Interviewer: The target is an abasic site processing protein from Eubacteriales, possibly a single domain of it, and the binder is a nanobody.

The target sequence: MCGRYYIDQEDTLSEIRQIIDAVNRRYQDSQVIKELRLGEISPGQIVPAVRLRRSEDSSVLIPELVRWGFKKPQGKGLLINARSETAAEKPTFRRPLRTARLLIPAHAFFEWRTDKRSNKKIKMKCYNPQSEMFYMAAIARQEPLSDPEDASDRVMRFVILTTQANESVQSIHDRMPLIIPGNHVRAFLEDESEAIRILSRPVDIMLSAVQVD

The starting nanobody: EVQLVESGGGLVQPGGSLRLSCAASGRGFSFLTMAWFRQAPGQEREFVAGILGGSGRTLYADSVRGRFTNSRDNSKNTLYLQMNSLRAEDTAVYYCAAVYLNLGSLKSDPKAYEYWGQGTLVTVSS

Backbone model:
């Protein structure tokens, strides 16, 4: 399952640069900005995300710092993904899906293809050849604070929504992140009914993959 | 935290030209997505022209394409709208709007903008 993705910090052209700059501005006076991670992203790290803030007169995209992974009970690691097919029904994900949807920007995600003959794991970088970046659908929750004085303990935690791999990814792995095309960004963030529809019938986005190890 | 102040409105004859300015305060001006909107009496606020943060790519409503030019000067933190070949239907209060994050194709929706100026009146009349 997707447990690694990539944000190219040298990118000056894509929407990810706008998001990184917006996060830096919003969090410039907070210690949590020091924990922002770019490059190759692992679970547990603090990363940029986008949510929506609605009011009577506005619907504004908000840059946010979030931590990857829900804590599992009894210190047993992190829950990092939710299957889009069942998230609306699972107790852990139902409320986050209803009230706390996010978009996670990325240039790529990584998956490991198992060579059936040797059992070796081959690291594959999956990216959108038609665009320099994409958005992964995610859901978030606030978790109980371990240390109220630690600003980084106050960020919401997220899991990436996954779906069945399409034809471009299925030779690598049977799951992929649910990717939200740009014209579905506001629908996914704004309206629970539209988000559920998008999860049930995702737009098919064909990716390219290259070996990188 | 971003403040926007429009200037340059006034009375002009049909076929004339006018240049609007929007002075912005705050950090990161070059990364703001900015737009001009206009509102005629009895009408809804209408997108006129926009400029994307970062890339600086410009967008125009069909009604002004070829007549209006949107540009910005990052050294002066100022957005400009050059309006040529003005028509009576261009009469409106013109507003400058900005937001740090406006992704995808929603640049024309006034609800997607967080910061607004007070407006400057443009009247096109003989």
């Amino acid at each position: 399952m997707c447990g690694r993705y990539y944000i190219d910090q040298e990118d000056t052209l894509s929407e990810i640069r706008q998001i990184i700059d917006a996060v830096n501005r919003r969090y410039q006076d907070s210690q949590v900005i020091k924990e922002l991670r770019l490059g190759e992203i692992s679970p547990g790290q603090i990363v940029p995300a986008v949510r929506l803030r609605r009011s009577e007169d506005s619907s504004v995209l908000i840059p946010e710092l979030v931590r990857w992974g829900f804590k599992k009970p009894q210190g047993k690691g992190l829950l990092i993904n939710a299957r889009s097919e069942t998230a609306a029904e699972k107790p852990t994900f139902r409320r986050p899906l209803r009230t706390a949807r996010l978009l996670i920007p990325a240039h790529a995600f990584f998956e490991w293809r198992t060579d059936k003959r040797s059992n070796k794991k081959i690291k594959m970088k999956c990216y959108n050849p038609q665009s320099e970046m994409f958005y992964m659908a995610a859901i978030a929750r606030q978790e109980p604070l371990s240390d109220p004085e630690d600003a980084s303990d106050r960020v919401m935690r997220f899991v990436i929504l996954t779906t069945q791999a399409n034809e471009s990814v299925q030779s690598i792995h049977d799951r992929m992140p649910l990717i939200i095309p740009g014209n579905h960004v506001r629908a996914f963030l704004e309206d629970e009914s539209e988000a559920i529809r998008i999860l049930s019938r995702p737009v098919d986005i064909m990716l390219s993959a290259v070996q990188v190890d | 935290e971003v403040q926007l102040v429009e200037s340059g409105g006034g009375l002009v004859q049909p076929g004339g030209s006018l240049r609007l300015s929007c002075a912005a305060s705050g950090r990161g001006f070059s990364f703001l997505t900015m737009a001009w909107f206009r509102q005629a009496p009895g009408q809804e606020r209408e997108f006129v022209a926009g400029i994307l943060g970062g890339s600086g790519r410009t967008l125009y409503a069909d009604s002004v394409r070829g007549r209006f030019t949107n540009s910005r000067d990052n050294s002066k933190n100022t957005l400009y709208l050059q309006m040529n070949s003005l028509r009576a239907e261009d009469t409106a209060v013109y507003y400058c709007a900005a937001v740090y994050l406006n992704l995808g194709s929603l640049k024309s929706d006034p609800k997607a903008y967080e910061y607004w100026g007070q407006g400057t009146l443009v009247t096109v009349s003989s």

What does the site look like?

Designer: One target helix presents Glu15, Gln18, Ile19, Asp21 and Arg25. Neighbouring strands supply nonpolar Val50, Val60, Leu61 and Pro63, along with Arg53 and Ser59, and another helical stretch adds Gly182, Val185 and Arg186. Numbering runs sequentially along each chain, not by an antibody scheme. Every structure and effect described here comes from computational prediction, not measurement.

Interviewer: Does the V99Y variant hold on to the target more tightly?

Designer: Seemingly not; its predicted grip loosens drastically. Val99, in the binder's CDR3 loop, only grazes target Val60, and with tyrosine there is no reliable bound arrangement. Losing so slight a contact hardly explains that, though the ring may be too bulky for this spot.

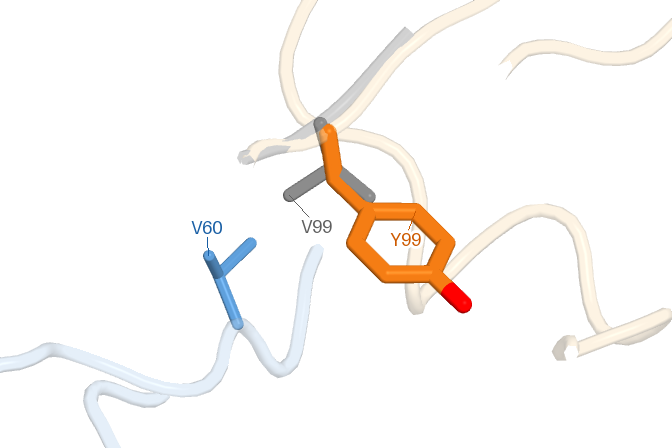
V99Y overlaid on the earlier pose near target Val60, with the old side chain gray, the new one orange and target residues blue. Each close-up shows one of several predicted models, with close polar atoms joined by dashes; only those that persist from model to model count as bonds in the text.

Interviewer: Is F31S a weaker or stronger partner?

Designer: Apparently neither, as modelled. In CDR1, serine rests against target Asp21 as phenylalanine does, and binder Tyr100 gains contact with target Ala22. The ring looks dispensable, but the starting design remains the baseline.

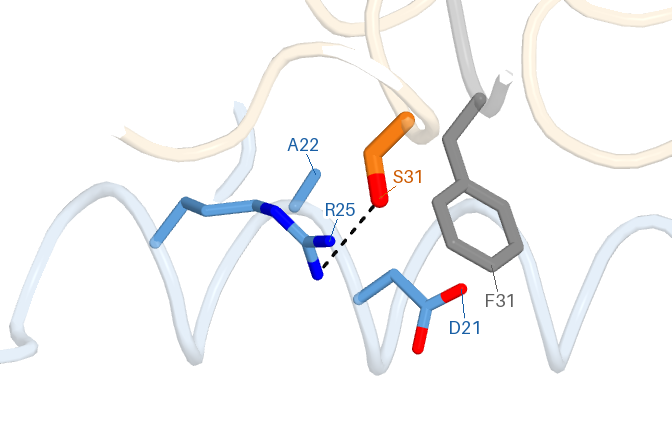
F31S with target Asp21, Ala22 and Arg25.

Interviewer: Suppose I say L101F would impair recognition. True?

Designer: True, and severely so in the prediction. Leu101 of CDR3 nestles among target Gln18, Ile19, Val50, Leu61 and Pro63, whereas the variant cannot be placed with confidence. Both side chains are hydrophobic, so this pocket probably selects for size and shape too.

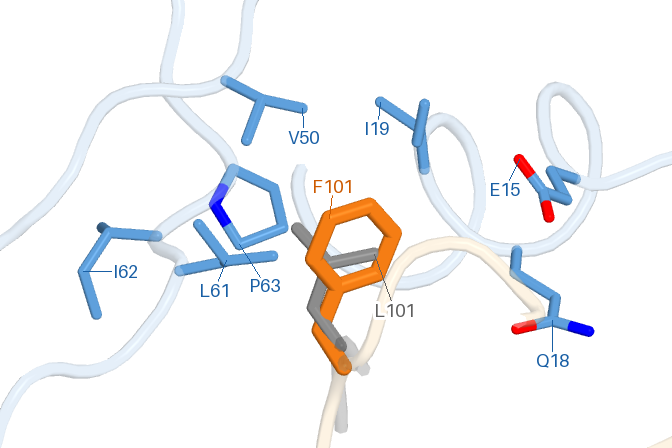
L101F with target Gln18, Ile19, Val50, Leu61 and Pro63.

Interviewer: How does L103Q affect affinity?

Designer: Predicted affinity falls sharply. Binder Leu103 lies against target Glu15, Ile19, Val50 and Leu61, and glutamine yields no dependable complex. A polar amide would likely give up water here without finding enough hydrogen bonds in return.

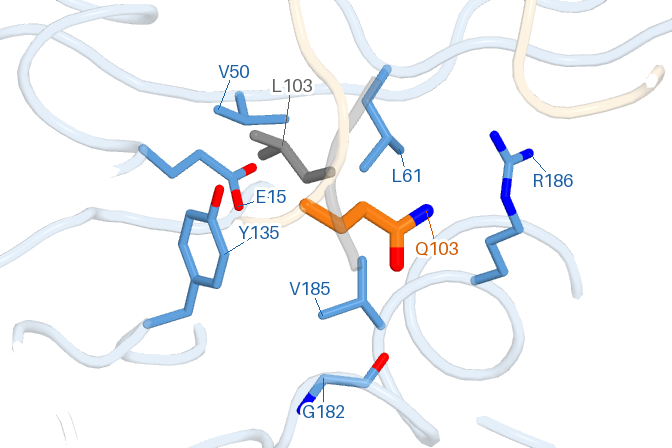
L103Q with target Glu15, Val50, Leu61 and Tyr135.

Interviewer: Does L103M give a tighter hold?

Designer: It seems not; the computed hold is far looser. Methionine keeps the position nonpolar, yet no convincing pose replaces leucine's contacts. Its flexible, unbranched chain may fill the space less well.

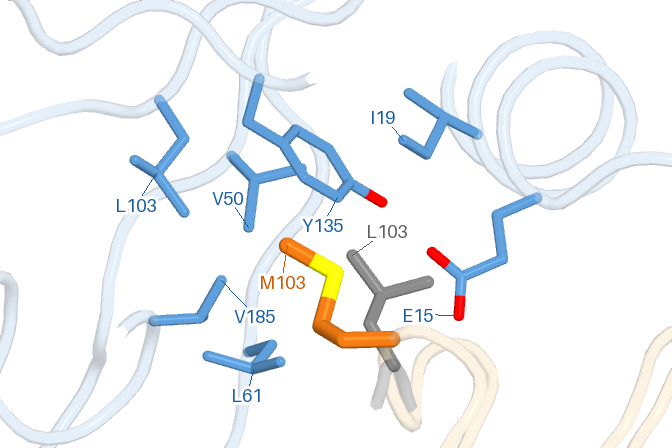
L103M with target Glu15, Ile19, Val50 and Leu61.

Interviewer: Is L101D/L106Y/K111R weaker or stronger?

Designer: Much weaker, the prediction suggests. In the baseline's CDR3, Leu101 fills the hydrophobic pocket, Leu106 leans on target Arg186, and Lys111 makes a backbone hydrogen bond with target Ser59. The variant has no settled placement. Burying aspartate's charge is a plausible cause, but these mutations aren't separated.

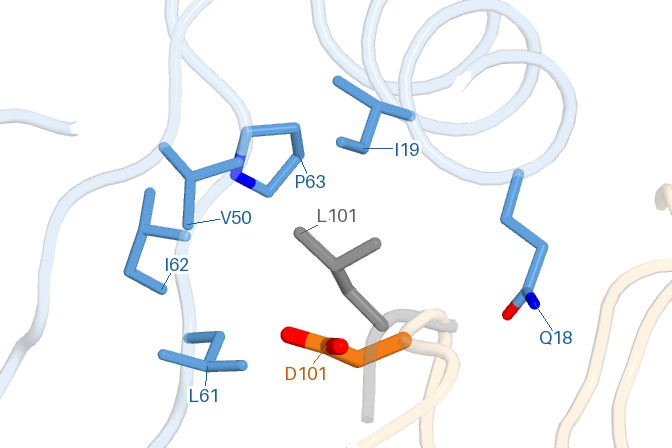
L101D superimposed on the earlier pose, with target Ile19, Val50, Leu61 and Pro63.

Interviewer: Would G53F/L103Y/A112F impair recognition?

Designer: Yes, predicted recognition suffers badly. Binder Gly53 in CDR2 has no steady contact, Leu103 sits on the nonpolar patch, and Ala112 skims target Ser59, Val60 and Arg186. With aromatic rings at all three, the docking becomes uncertain, perhaps through crowding or a distorted loop.

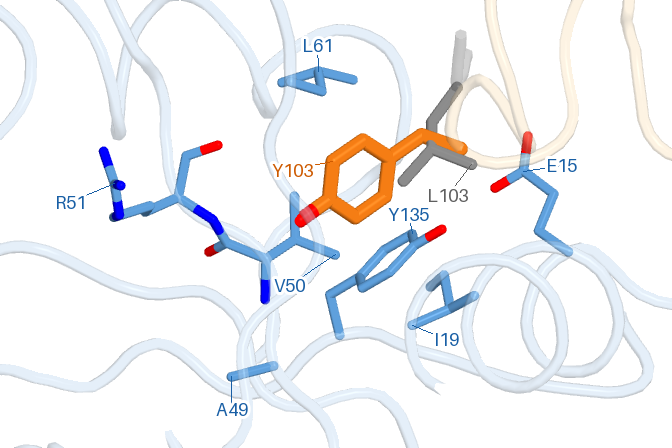
L103Y overlaid on the earlier pose, with target Glu15, Ile19, Val50 and Leu61.

Interviewer: What does G28D/L52F/L103I do to affinity?

Designer: Predicted affinity increases, and this becomes the baseline. Binder Ile103 keeps target Glu15 and Leu61 but trades Ile19 and Val50 for Tyr135 and Val185. At positions previously without steady contact, Asp28 in CDR1 brushes target Arg25 and Phe52 in CDR2 brushes target Gln18. Binder Lys107 also gains a salt bridge to target Glu15. Isoleucine branches closer to the backbone, which may suit the patch, but the credit belongs to the set.

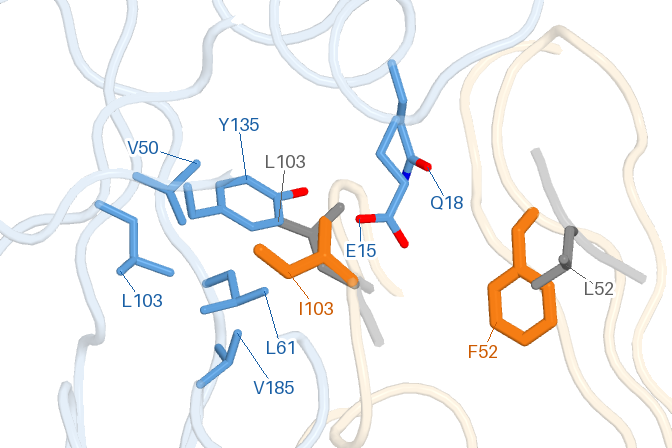
L103I and L52F with target Glu15, Gln18, Leu61, Tyr135 and Val185.

Interviewer: Does adding F31I tighten the grip?

Designer: Seemingly yes, by the prediction, so it joins the baseline. Binder Ile31 meets the same target residues as the ring it replaces, Asp21 and Arg25, while binder Ser55 gains contact with target Leu13. A compact, branched side chain may sit more comfortably against this helix.

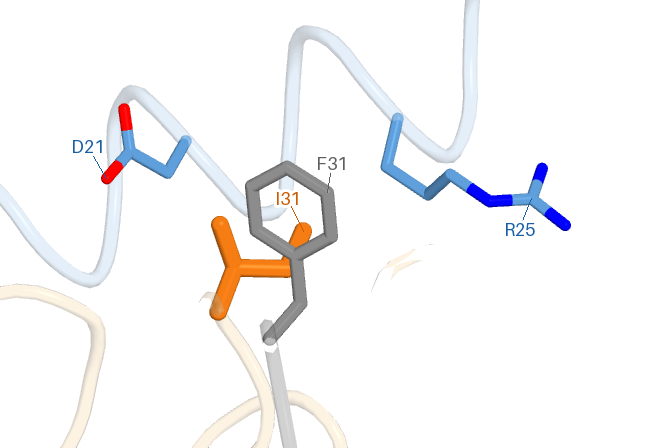
F31I with target Asp21 and Arg25.

Interviewer: Does K111S make a weaker or stronger partner?

Designer: Apparently neither in the model, so lysine stays. Either residue touches target Ser58 and bonds backbone to backbone with Ser59, which likely explains the tolerance. Elsewhere, binder Arg57 gains a hydrogen bond to the backbone of target Leu13, while binder Glu114 loses its salt bridge with target Arg53.

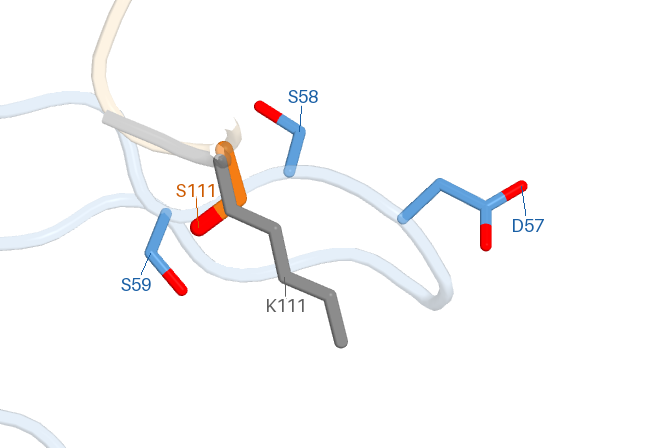
K111S with target Asp57, Ser58 and Ser59.

Interviewer: N102I would impair recognition: true or not?

Designer: Not true; predicted recognition stays steady, and the baseline is unchanged. The backbone of binder Asn102 hydrogen bonds to target Gln18, whereas isoleucine only grazes Glu15 and Gln18. Binder Glu114 picks up target Val60, but binder Tyr100, Lys107 and Asp109 lose contacts with target Arg25, Glu15 and Arg186, respectively. The contacts don't explain why this evens out.

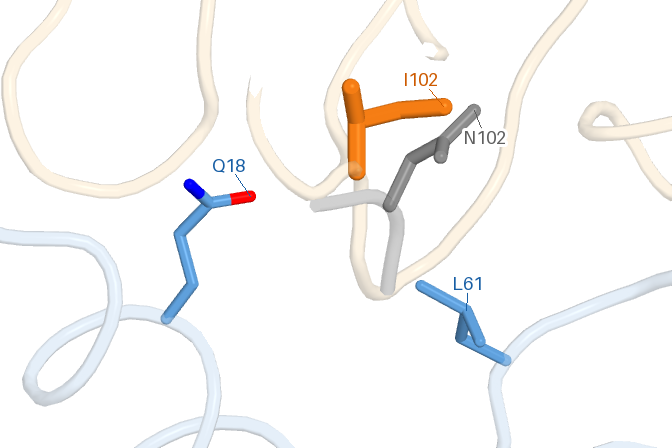
N102I with target Gln18 and Leu61.

Interviewer: How do you assess the effect of F52L/S55N/S105K on affinity?

Designer: Computed affinity decreases. Binder position 52 loses its light touch on target Gln18, and position 55 eases away from target Leu13. In CDR3, Ser105 has a backbone bond to target Gly182 and contact with Asn183, and lysine keeps neither. Binder Leu106 also leaves target Leu61, and salt bridges to target Glu15 and Glu132 disappear. The losses are too scattered to blame on one mutation.

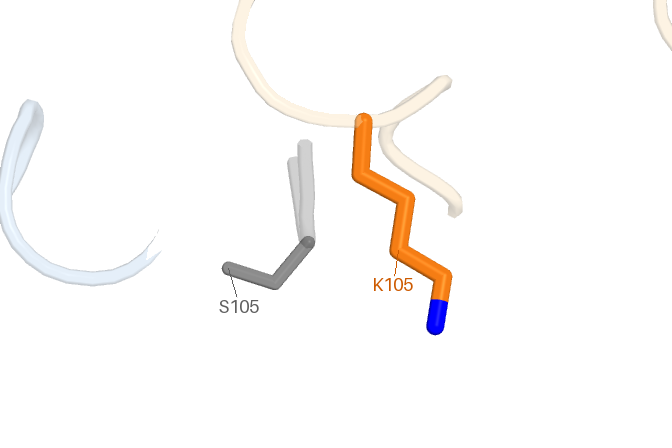
S105K with the old binder laid onto the new pose and no target residue near enough to draw.

Interviewer: Does Y100I hold the target more firmly?

Designer: Seemingly not; the modelled grip loosens. Binder Tyr100 lies against target Arg25, while isoleucine meets Ala22 instead, and binder Ser55 loses target Leu13. An aromatic face pairs well with arginine's flat, charged end, which may be what isoleucine lacks.

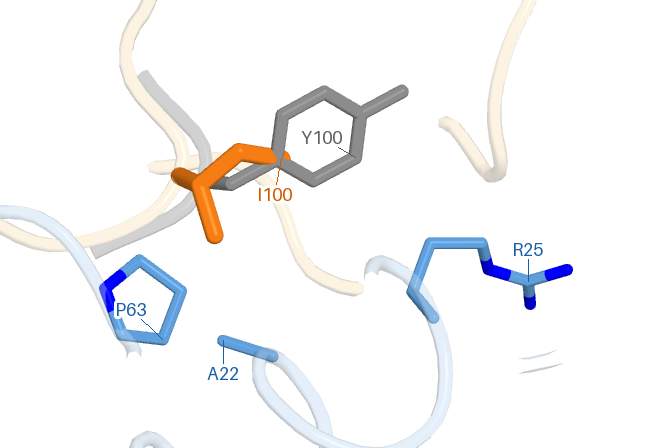
Y100I with target Ala22, Arg25 and Pro63.

Interviewer: Is K107V a weaker or stronger partner?

Designer: Stronger, it appears from the prediction, and it enters the baseline. Binder Lys107 gives up its salt bridge to target Glu15, and valine makes no steady contact. Elsewhere, binder Val99 settles onto target Val60, and Ser105 gains packing and a hydrogen bond at the backbone of target Gly182, while contacts with target Leu13, Glu132 and Arg186 are lost. The benefit may be indirect, through how CDR3 sits.

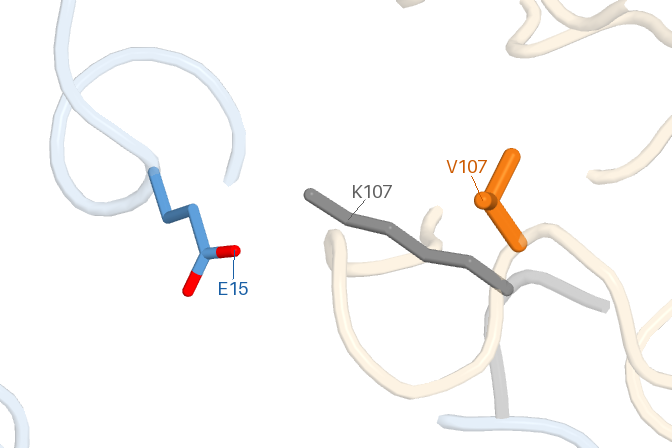
K107V with target Glu15.

Interviewer: Is it true that N102E would impair recognition?

Designer: True; predicted recognition is greatly impaired. The glutamate forms a salt bridge with target Arg186, but the backbone bond to Gln18 goes. Binder Gly104 and Ser105 lose hydrogen bonds to target Glu15 and Gly182, and Val99 leaves target Val60. Reaching the arginine may pull the loop out of position.

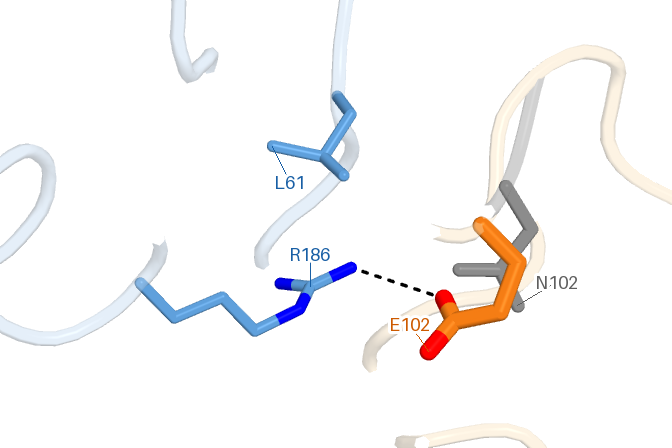
N102E with target Leu61 and Arg186.

Interviewer: What is the effect of S55T on affinity?

Designer: Nothing discernible in the prediction, so serine stays. Binder Ser55 skims target Thr12 and Leu13, and threonine, with its extra methyl, rests more fully on Leu13. This CDR2 contact seems to count for little.

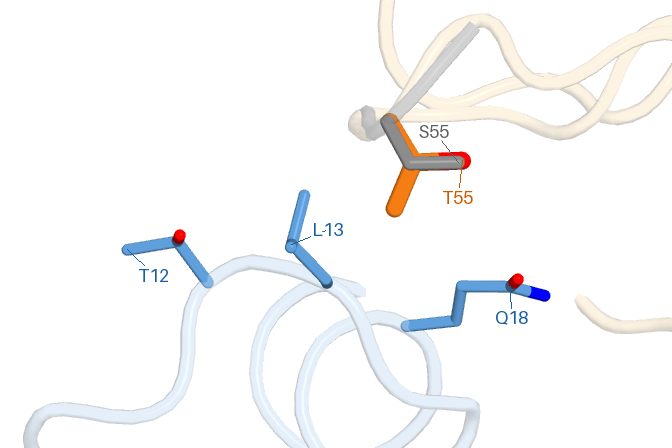
S55T with target Thr12, Leu13 and Gln18.

Interviewer: Does G53R/L101F/Y113L hold on more tightly?

Designer: Seemingly not; its expected grip is far looser, with no trustworthy pose. In the baseline, binder Gly53 only brushes target Gln18, and Tyr113 brushes target Ser58 and Val60, while Leu101 occupies the pocket. L101F is damaging by itself in the starting design, making it the likeliest cause, though the others may contribute.

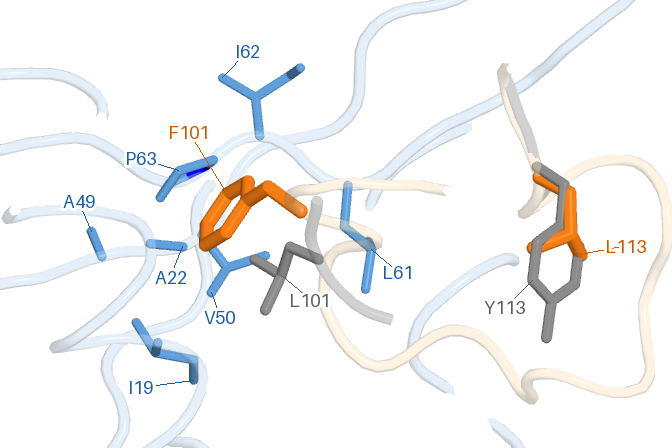
L101F and Y113L superimposed on the earlier pose, with target Ile19, Val50, Leu61 and Pro63.

Interviewer: Is D28S/N102Y/I103V weaker or stronger?

Designer: Far weaker, as modelled. Binder Ser28 retains little of aspartate's contact with target Arg25. Tyr102 presses on target Gln18 without the backbone bond, and the shorter Val103 keeps target Glu15 but exchanges Leu61 and Val185 for Tyr135. Binder Val99, Gly104 and Ser105 lose the same contacts as with N102E, again suggesting a displaced loop, though no single mutation is isolated.

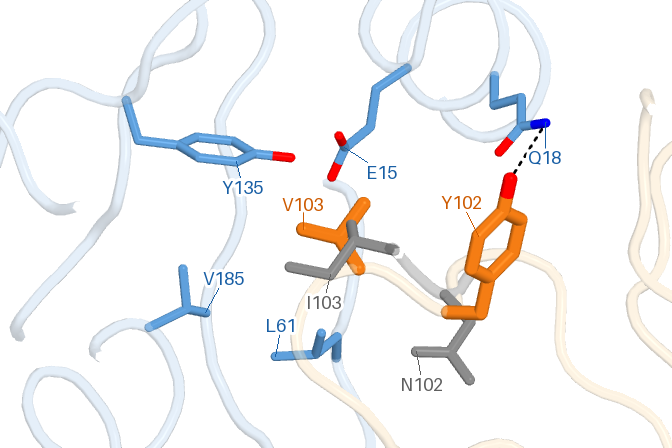
I103V and N102Y with target Glu15, Gln18, Leu61, Tyr135 and Val185.

Interviewer: Which design comes out best overall?

Designer: The one carrying G28D/F31I/L52F/L103I/K107V. It is predicted to bind far better than the start, with a confidently modelled interface.

Its sequence: EVQLVESGGGLVQPGGSLRLSCAASGRDFSILTMAWFRQAPGQEREFVAGIFGGSGRTLYADSVRGRFTNSRDNSKNTLYLQMNSLRAEDTAVYYCAAVYLNIGSLVSDPKAYEYWGQGTLVTVSS

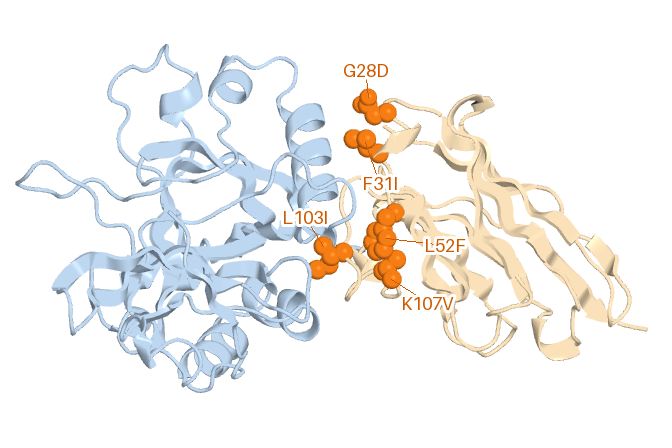
The whole final complex, with the target pale blue, the binder pale orange and side chains that differ from the start as orange spheres.

Interviewer: So what does this target want from a binder?

Designer: The predictions favor a CDR3 with branched, aliphatic side chains on the hydrophobic patch: Leu101 among target Ile19, Val50, Leu61 and Pro63, and Ile103 against target Leu61 and Val185. Around them, binder Asn102, Gly104 and Ser105 hydrogen bond to target Gln18, Glu15 and Gly182. Each of those bonds involves backbone, so loop shape probably matters greatly.

Along the helix, they favor the binder's aromatic Tyr100 on target Arg25 and compact Ile31 on target Asp21 and Arg25. Binder Val99 covers target Val60, and Asp109 and Glu114 pair with target Arg186 and Arg53. Binder position 107 does better with valine than lysine, while 55 tolerates threonine and 111 tolerates serine.

On the binder, they argue against rings at 99 or 101, isoleucine at 100, glutamine or methionine at 103, and glutamate at 102. A new salt bridge appears to be a poor trade when it costs the loop its hydrogen bonds.